# Side-chain changes in an antibody Fv designed against a bacterial HEPN domain-containing protein

Target, a bacterial HEPN domain-containing protein: MTNISLAQSYLTKAKKRLKILDVLMSEAAYSDVIREAQEIVEPALKGMLRHVGIEPPHWHDVGGLLLEHRDRFPEPVLAHLEEMAAISTWLRKERELSFSGDLDFIPTAEYTLEDARKAIEGAILSVRLAEAVIPWPER

Starting antibody Fv: VH: QVQLVQSGAEVKKPGASVKVSCKGSGYTFINFYMHWVRQAPGQRLEWIGEIDPEKGKTKYNQKFKGRVTLTVDISASTAYMELSSLRSEDTAVYYCARGLGKDEMDIWGQGTLVTVSS VL: DVVMTQSPLSLPVTPGEPASISCRSSQSLVSKKGPIQVNWYLQKPGQSPQLLIYGVFLQASGVPDRFSGSGSGTDFTLKISRVEAEDVGVYYCMQKTKDPATFGQGTKVEIK

This is the structural model for those sequences.
Amino acid sequence: MTNISLAQSYLTKAKKRLKILDVLMSEAAYSDVIREAQEIVEPALKGMLRHVGIEPPHWHDVGGLLLEHRDRFPEPVLAHLEEMAAISTWLRKERELSFSGDLDFIPTAEYTLEDARKAIEGAILSVRLAEAVIPWPER
Amino acid sequence: QVQLVQSGAEVKKPGASVKVSCKGSGYTFINFYMHWVRQAPGQRLEWIGEIDPEKGKTKYNQKFKGRVTLTVDISASTAYMELSSLRSEDTAVYYCARGLGKDEMDIWGQGTLVTVSS
Amino acid sequence: DVVMTQSPLSLPVTPGEPASISCRSSQSLVSKKGPIQVNWYLQKPGQSPQLLIYGVFLQASGVPDRFSGSGSGTDFTLKISRVEAEDVGVYYCMQKTKDPATFGQGTKVEIK
């Protein structure tokens, strides 16, 4: 796979997952919205890194790495990078609080509609930034 | 099945008011923004405003501010648009539309024809 | 208010062929408040509008992959990679980046 093909694969994954959010909101499944938003933001940002020639690390919050390499991104993306990095950090932190890693444990964190809306806005922003960076194949 | 069902067609005289209802079903009503859009015969679509059902917070197209009021009844999962001081130019099909975020309108009601004539 | 201007206003198409509709805003839609908010809607005869594309690029749920959006600044495009008979109707672009939200005049797509 080429770097463009790998970046497009990350973006495709994020775009597919984005469609799940309205179902989760319809069911008022706020903790699942938070969790799913992180699963959207991570691949979106990793796709952006792949596109600019940086192999994404294994960890979930790559927002800081985007900021470190801001000189590789075009102006429309640059305007939102700090916001996106903050969202990535917030979602990673909330994922850890909502998930214990204990096999028998049910997440105990209570999330509000406002939290879910913030997570959705962050997920949408991440996909829009990735779309602006990663070239789409011939249509 | 996610659905928005609007109240029936109305015929009004100039100077009257109309209140159109929009009942949502099959989803958690307060989680989605509600928009109102109209379409006069042969004209482009025109955004009227939006309401956040959780907080009751509204935003109006300035063209309609002072004549339009958006409200919700959360217990009935119903949004309302009231337009006052009607003129013949207000003859249109009025739509409600929900949005997951405040900037999209993914599910639309069937439309309500409001006819303003003397 | 931002004026959205669509081109063409009438678009006869042959099934299986690509189609493209352009939408130009009267002012740049780049904003520090957030990403550009341009949506595309299809209104089939006698029906309510249906969302196709939001946020310039993003396909709405249930929308076929043959529909795609692109653009930035003032110029936005909806593409249909292979038109099908069910795609007839009036297509509208809409911006919500700047208050108030405003729609284009519509592009009537017909089979010919």

The site is mostly helical and joins two stretches of the target, L18 to Y30 and L113 to E131. The heavy chain covers target M25, S26 and R117, with heavy-chain L100 resting against target L21, D22, M25 and I120. The light chain lies around target R128. Numbering runs sequentially along each chain and follows no antibody scheme.

All structures and outcomes here are computed: a prediction, not a laboratory assay, decides each comparison. The starting design is the first running best.

## 1. Heavy-chain F32K

Heavy-chain F32, in CDR-H1, lies against target M25 and S26. With lysine there, the design comes out behind in the prediction and has no reliable pose. A flexible, charged side chain is probably a poor substitute for an aromatic ring beside methionine.

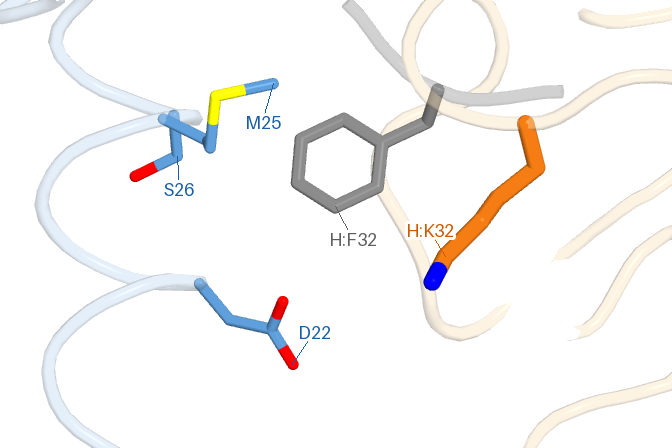
Heavy-chain F32K beside target D22, M25 and S26, with the old side chain gray, the new one orange and target residues blue. Dashes in these pictures mark polar contacts in a single prediction; some don't hold up in repeat predictions, and the text doesn't count them.

## 2. Heavy-chain R98E

Heavy-chain R98, in CDR-H3, only grazes target D22 and S26. Reversing its charge puts the variant behind the running best. The complex is too uncertain to show new contacts, but a positive charge likely suits the neighborhood of acidic D22 better than a negative one.

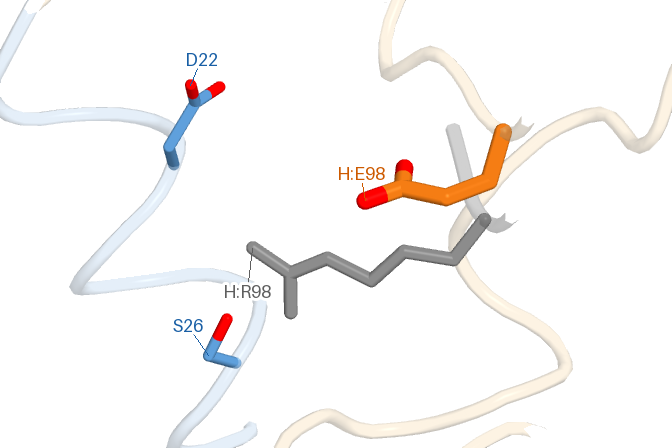
Heavy-chain R98E with target D22 and S26.

## 3. Heavy-chain Y33N

In CDR-H1, heavy-chain Y33 rests on target R117. The asparagine variant falls behind in the prediction. It cannot be placed with confidence, though a short amide would plausibly lose the broad surface that a ring offers arginine.

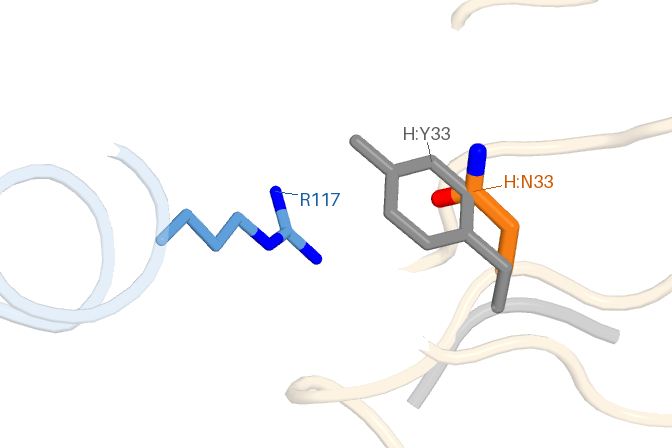
Heavy-chain Y33N with target R117.

## 4. Light-chain S61F

Light-chain S61, in CDR-L2, makes marginal contact with target D22. Phenylalanine comes out behind. No dependable pose emerges; one possibility is that this polar edge of the site accommodates a small residue more easily than a bulky hydrophobic ring.

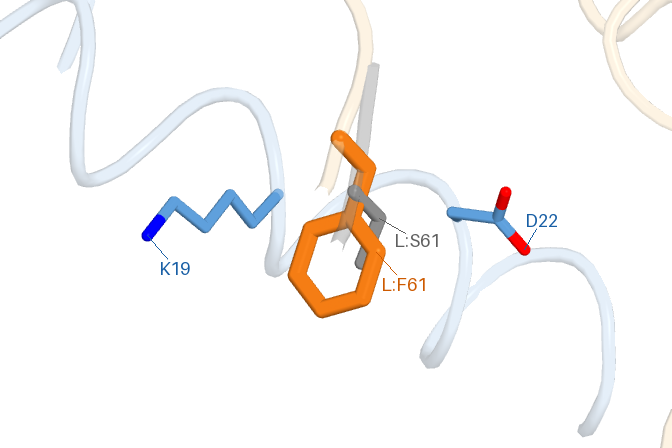
Light-chain S61F with target K19 and D22.

## 5. Heavy-chain N31H

Heavy-chain N31, in CDR-H1, hydrogen-bonds to target Y30 and the backbone of M25, and sits against M25, Y30 and L113. The prediction ranks histidine behind the running best and leaves its placement uncertain. Histidine can form hydrogen bonds too, but its ring probably cannot reproduce the geometry of the amide.

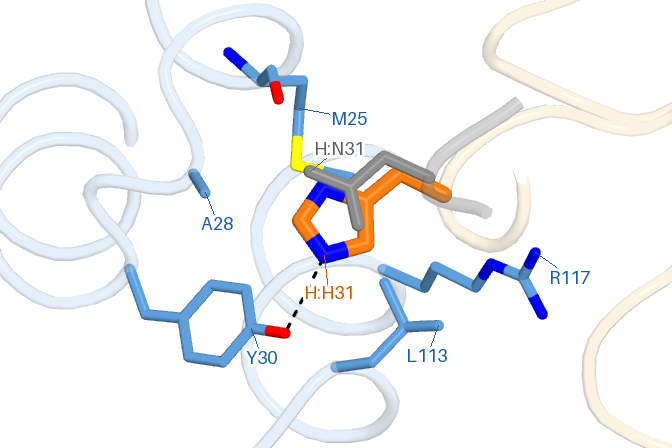
Heavy-chain N31H with target M25, A28, Y30, L113 and R117.

## 6. Light-chain G55Q

Light-chain G55, in CDR-L2, just reaches target R128. Glutamine leaves the design behind in the prediction. Without a trustworthy pose the reason is tentative, but a long side chain may crowd the space beside the arginine.

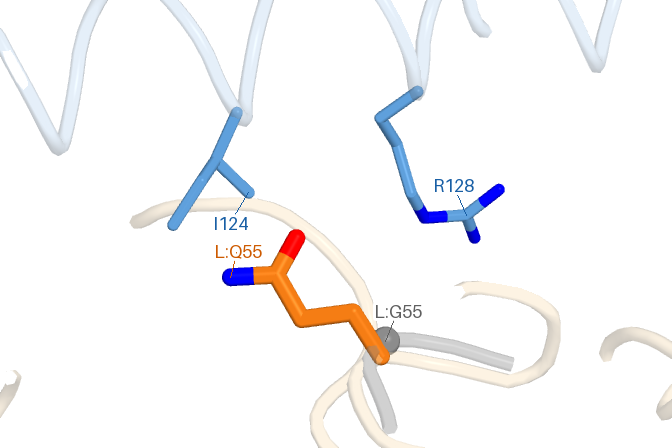
Light-chain G55Q with target I124 and R128.

## 7. Heavy-chain N31F

This change puts phenylalanine in place of heavy-chain N31, the hydrogen-bond partner of target M25 and Y30. The variant comes out behind, with no well-defined complex. Phenylalanine's side chain can make neither bond, and its extra hydrophobic surface apparently does not compensate.

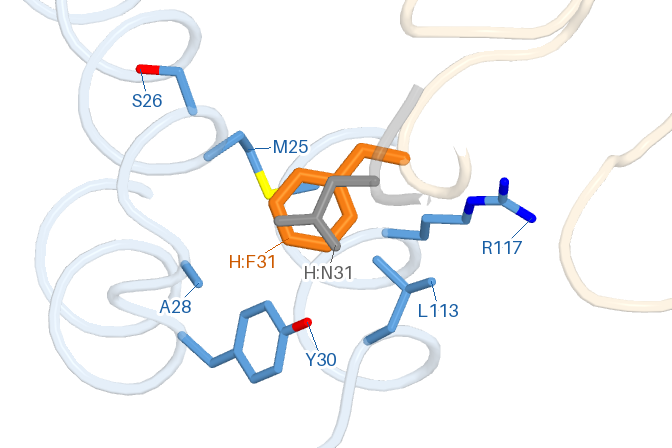
Heavy-chain N31F with target M25, S26, A28, Y30, L113 and R117.

## 8. Light-chain G34K

Light-chain G34, in CDR-L1, brushes target H80. With lysine, the design comes out far ahead in the prediction and becomes the running best.

The lysine itself still only brushes H80. Elsewhere, light-chain S31 gains a backbone hydrogen bond to target H80, and heavy-chain F32 gains contact with target D22. Replacing a flexible glycine may settle the loop and adjust how the Fv sits, although the lysine's own contacts do not explain so large a gain.

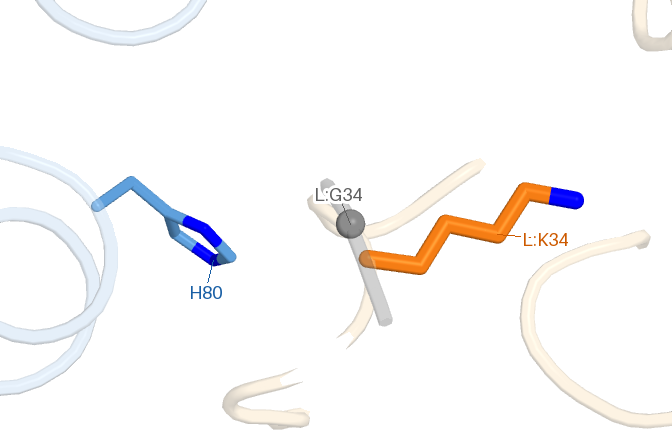
Light-chain G34K with target H80.

## 9. Heavy-chain D106N

Heavy-chain D106, in CDR-H3, sits close to target D22, which is also negatively charged. Asparagine moves the design ahead, and the change is carried forward with light-chain G34K.

Heavy-chain N106 now hydrogen-bonds to target D22. The amide keeps nearly the same shape while removing the charge and adding a donor, which likely turns a repulsion into an attraction.

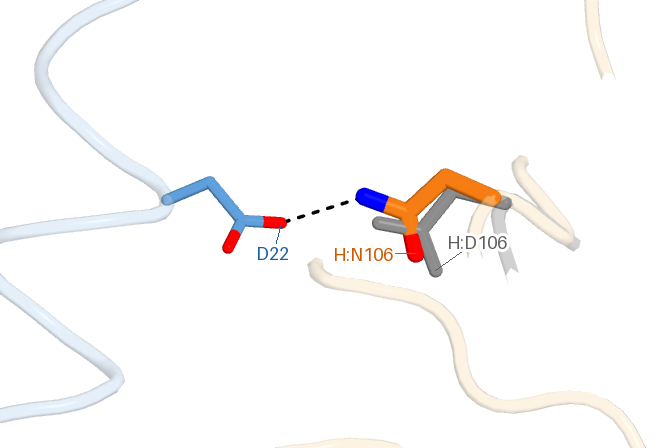
Heavy-chain D106N with target D22.

## 10. Heavy-chain G101T

Heavy-chain G101, in CDR-H3, has no consistent contact with the target. The threonine variant comes out ahead in the prediction, so this change joins the running best.

Threonine lightly touches target I120, E121 and I124, while light-chain F57 gains contact with target R128. A small branched side chain may fill a little space or stiffen the loop; these faint contacts cannot distinguish the two.

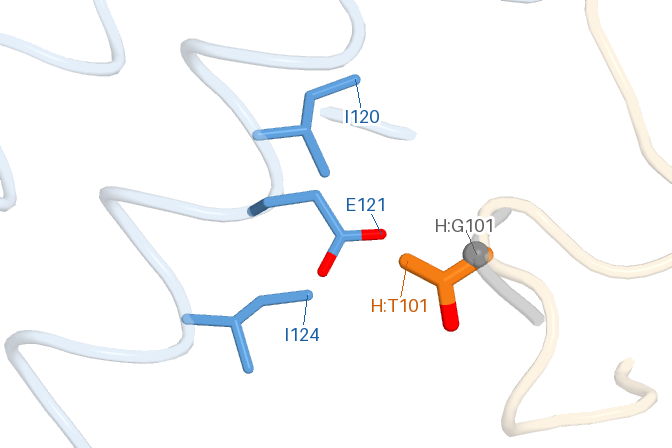
Heavy-chain G101T with target I120, E121 and I124.

## 11. Heavy-chain N31D

In the running best, heavy-chain N31 still bonds to target Y30 and the M25 backbone. Aspartate, almost identical in shape, comes out behind.

It keeps the contacts with target Y30 and L113 and adds a backbone hydrogen bond to R117, but loses both the bond and the packing with M25. Aspartate lacks the side-chain donor that a backbone carbonyl needs. Together with histidine and phenylalanine, this suggests that the position needs both compact size and a donor.

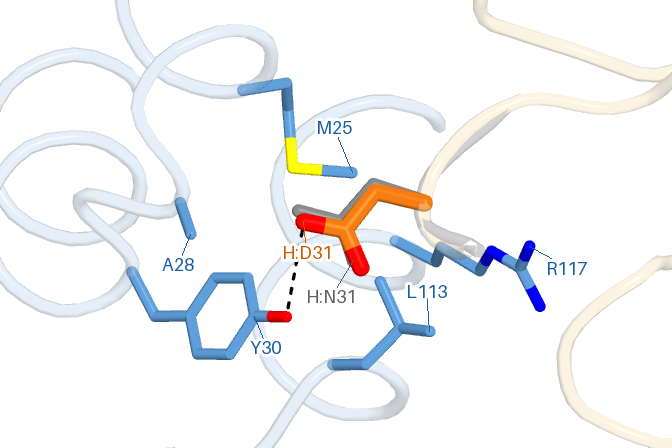
Heavy-chain N31D with target M25, A28, Y30, L113 and R117.

## 12. Heavy-chain R98L

Heavy-chain R98 now forms a salt bridge with target D22. Changing it to leucine drops the design far behind in the prediction.

Leucine finds no stable contact, and target D22 also loses its packing with heavy-chain F32 and its hydrogen bond with heavy-chain N106. The arginine appears to organize a network around this acid, which would also fit the result with glutamate.

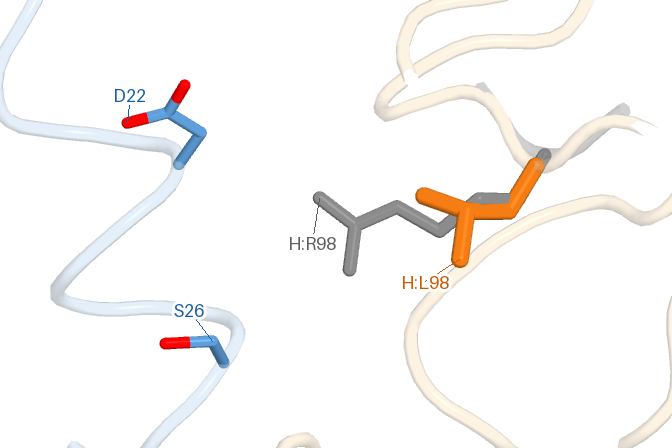
Heavy-chain R98L with target D22 and S26.

## 13. Light-chain P35Y

Light-chain P35, in CDR-L1, lies against target H80 and L125. Tyrosine finishes about level with the running best and is not kept.

It retains both contacts and also reaches target R128 and L129. The added surface may be offset by the loss of proline's rigidity; touching more residues does not necessarily improve predicted binding.

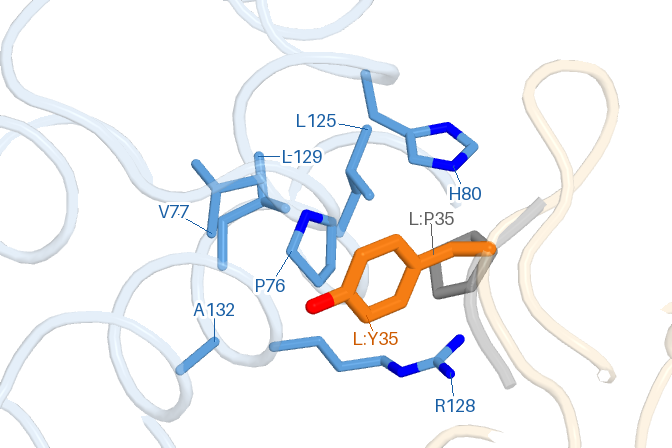
Light-chain P35Y with nearby target residues, including H80, L125, R128 and L129.

## 14. Light-chain G55T

Light-chain G55 now makes a backbone hydrogen bond to target R128. Threonine leaves the ranking essentially unchanged, so glycine stays.

Threonine packs against R128 in place of that bond. Light-chain F57 gains contact with target K15 and V127, and light-chain S31 gains a backbone bond to target H80. In exchange, light-chain P35 loses target H80, and light-chain I36 and L58 lose their contacts with target R128. Gains and losses seem to cancel. Threonine may fit more easily than the longer glutamine, though that was tried in an earlier design.

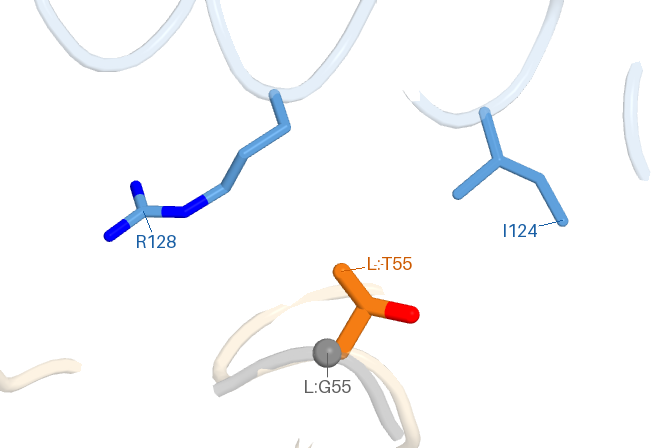
Light-chain G55T with target I124 and R128.

## 15. Light-chain D99G

Light-chain D99, in CDR-L3, makes no lasting contact with the target. Glycine comes out neither ahead nor behind, and aspartate is retained. The new residue does not engage the target either, which probably explains why the change matters so little.

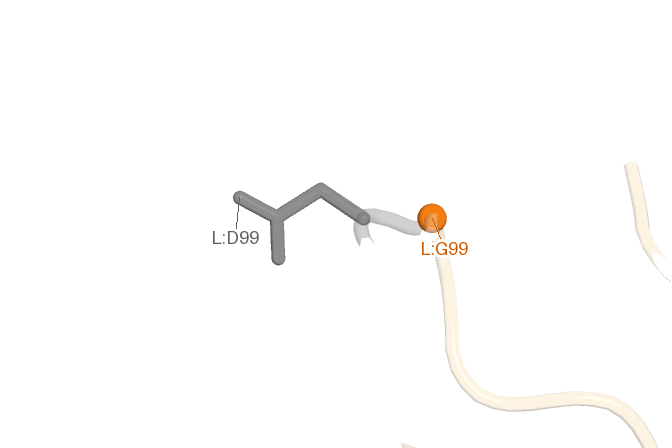
Light-chain D99G, with no target residue near enough to be drawn.

## 16. Light-chain S61A

Light-chain S61 now skims target K19. The prediction puts alanine roughly even with the running best, which keeps its serine.

Alanine rests against K19, and heavy-chain R98 gains a hydrogen bond to target S26, without a clear benefit. Given the earlier phenylalanine result, small size may matter more here than the hydroxyl.

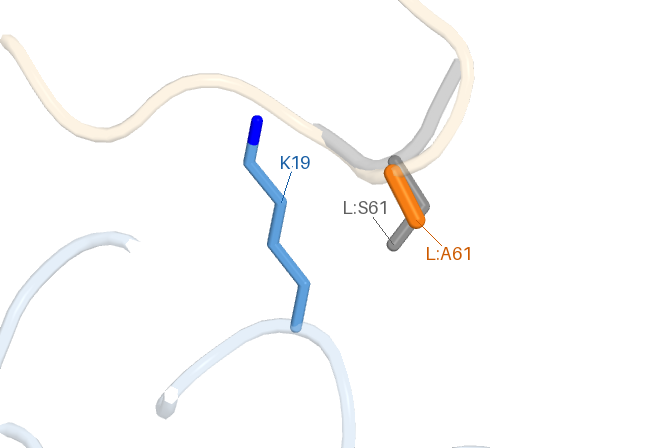
Light-chain S61A with target K19.

## The best design overall

The best design carries light-chain G34K and heavy-chain G101T/D106N. It comes out far ahead of the start, with a confidently predicted interface.

Its sequence: VH: QVQLVQSGAEVKKPGASVKVSCKGSGYTFINFYMHWVRQAPGQRLEWIGEIDPEKGKTKYNQKFKGRVTLTVDISASTAYMELSSLRSEDTAVYYCARGLTKDEMNIWGQGTLVTVSS VL: DVVMTQSPLSLPVTPGEPASISCRSSQSLVSKKKPIQVNWYLQKPGQSPQLLIYGVFLQASGVPDRFSGSGSGTDFTLKISRVEAEDVGVYYCMQKTKDPATFGQGTKVEIK

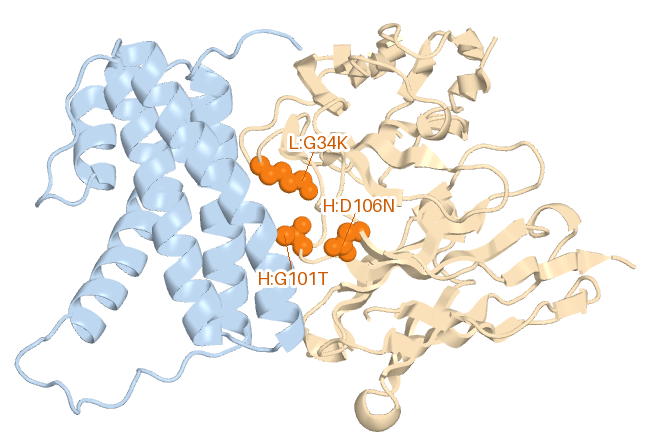
The final complex, with the target pale blue, the binder pale orange and the side chains that differ from the start as orange spheres.

## What this target wants from a binder

Around target D22, the predictions favor a positive charge supported by a neutral donor, supplied by heavy-chain R98 and N106. Near target M25 and Y30, they favor the compact amide of heavy-chain N31 and the ring of heavy-chain F32. Target R117 is suited by another aromatic residue, heavy-chain Y33.

The modelled interface also includes contacts that no trial tests directly: the hydrophobic packing of heavy-chain L100, the hydrogen bonds of heavy-chain T28 to target S26, and light-chain F57 and L58 against target R128. Salt bridges join heavy-chain D52 to target R117 and light-chain K79 to target E138.

In the loops, the predictions prefer light-chain K34 and heavy-chain T101 to glycine, perhaps through loop shape, since both touch the target only lightly. They disfavor acids beside target D22, loss of the arginine at heavy-chain 98, every replacement tried at heavy-chain 31 to 33, and long or bulky residues at light-chain 55 and 61. Extra contact alone, as at light-chain 35, brings no predicted gain.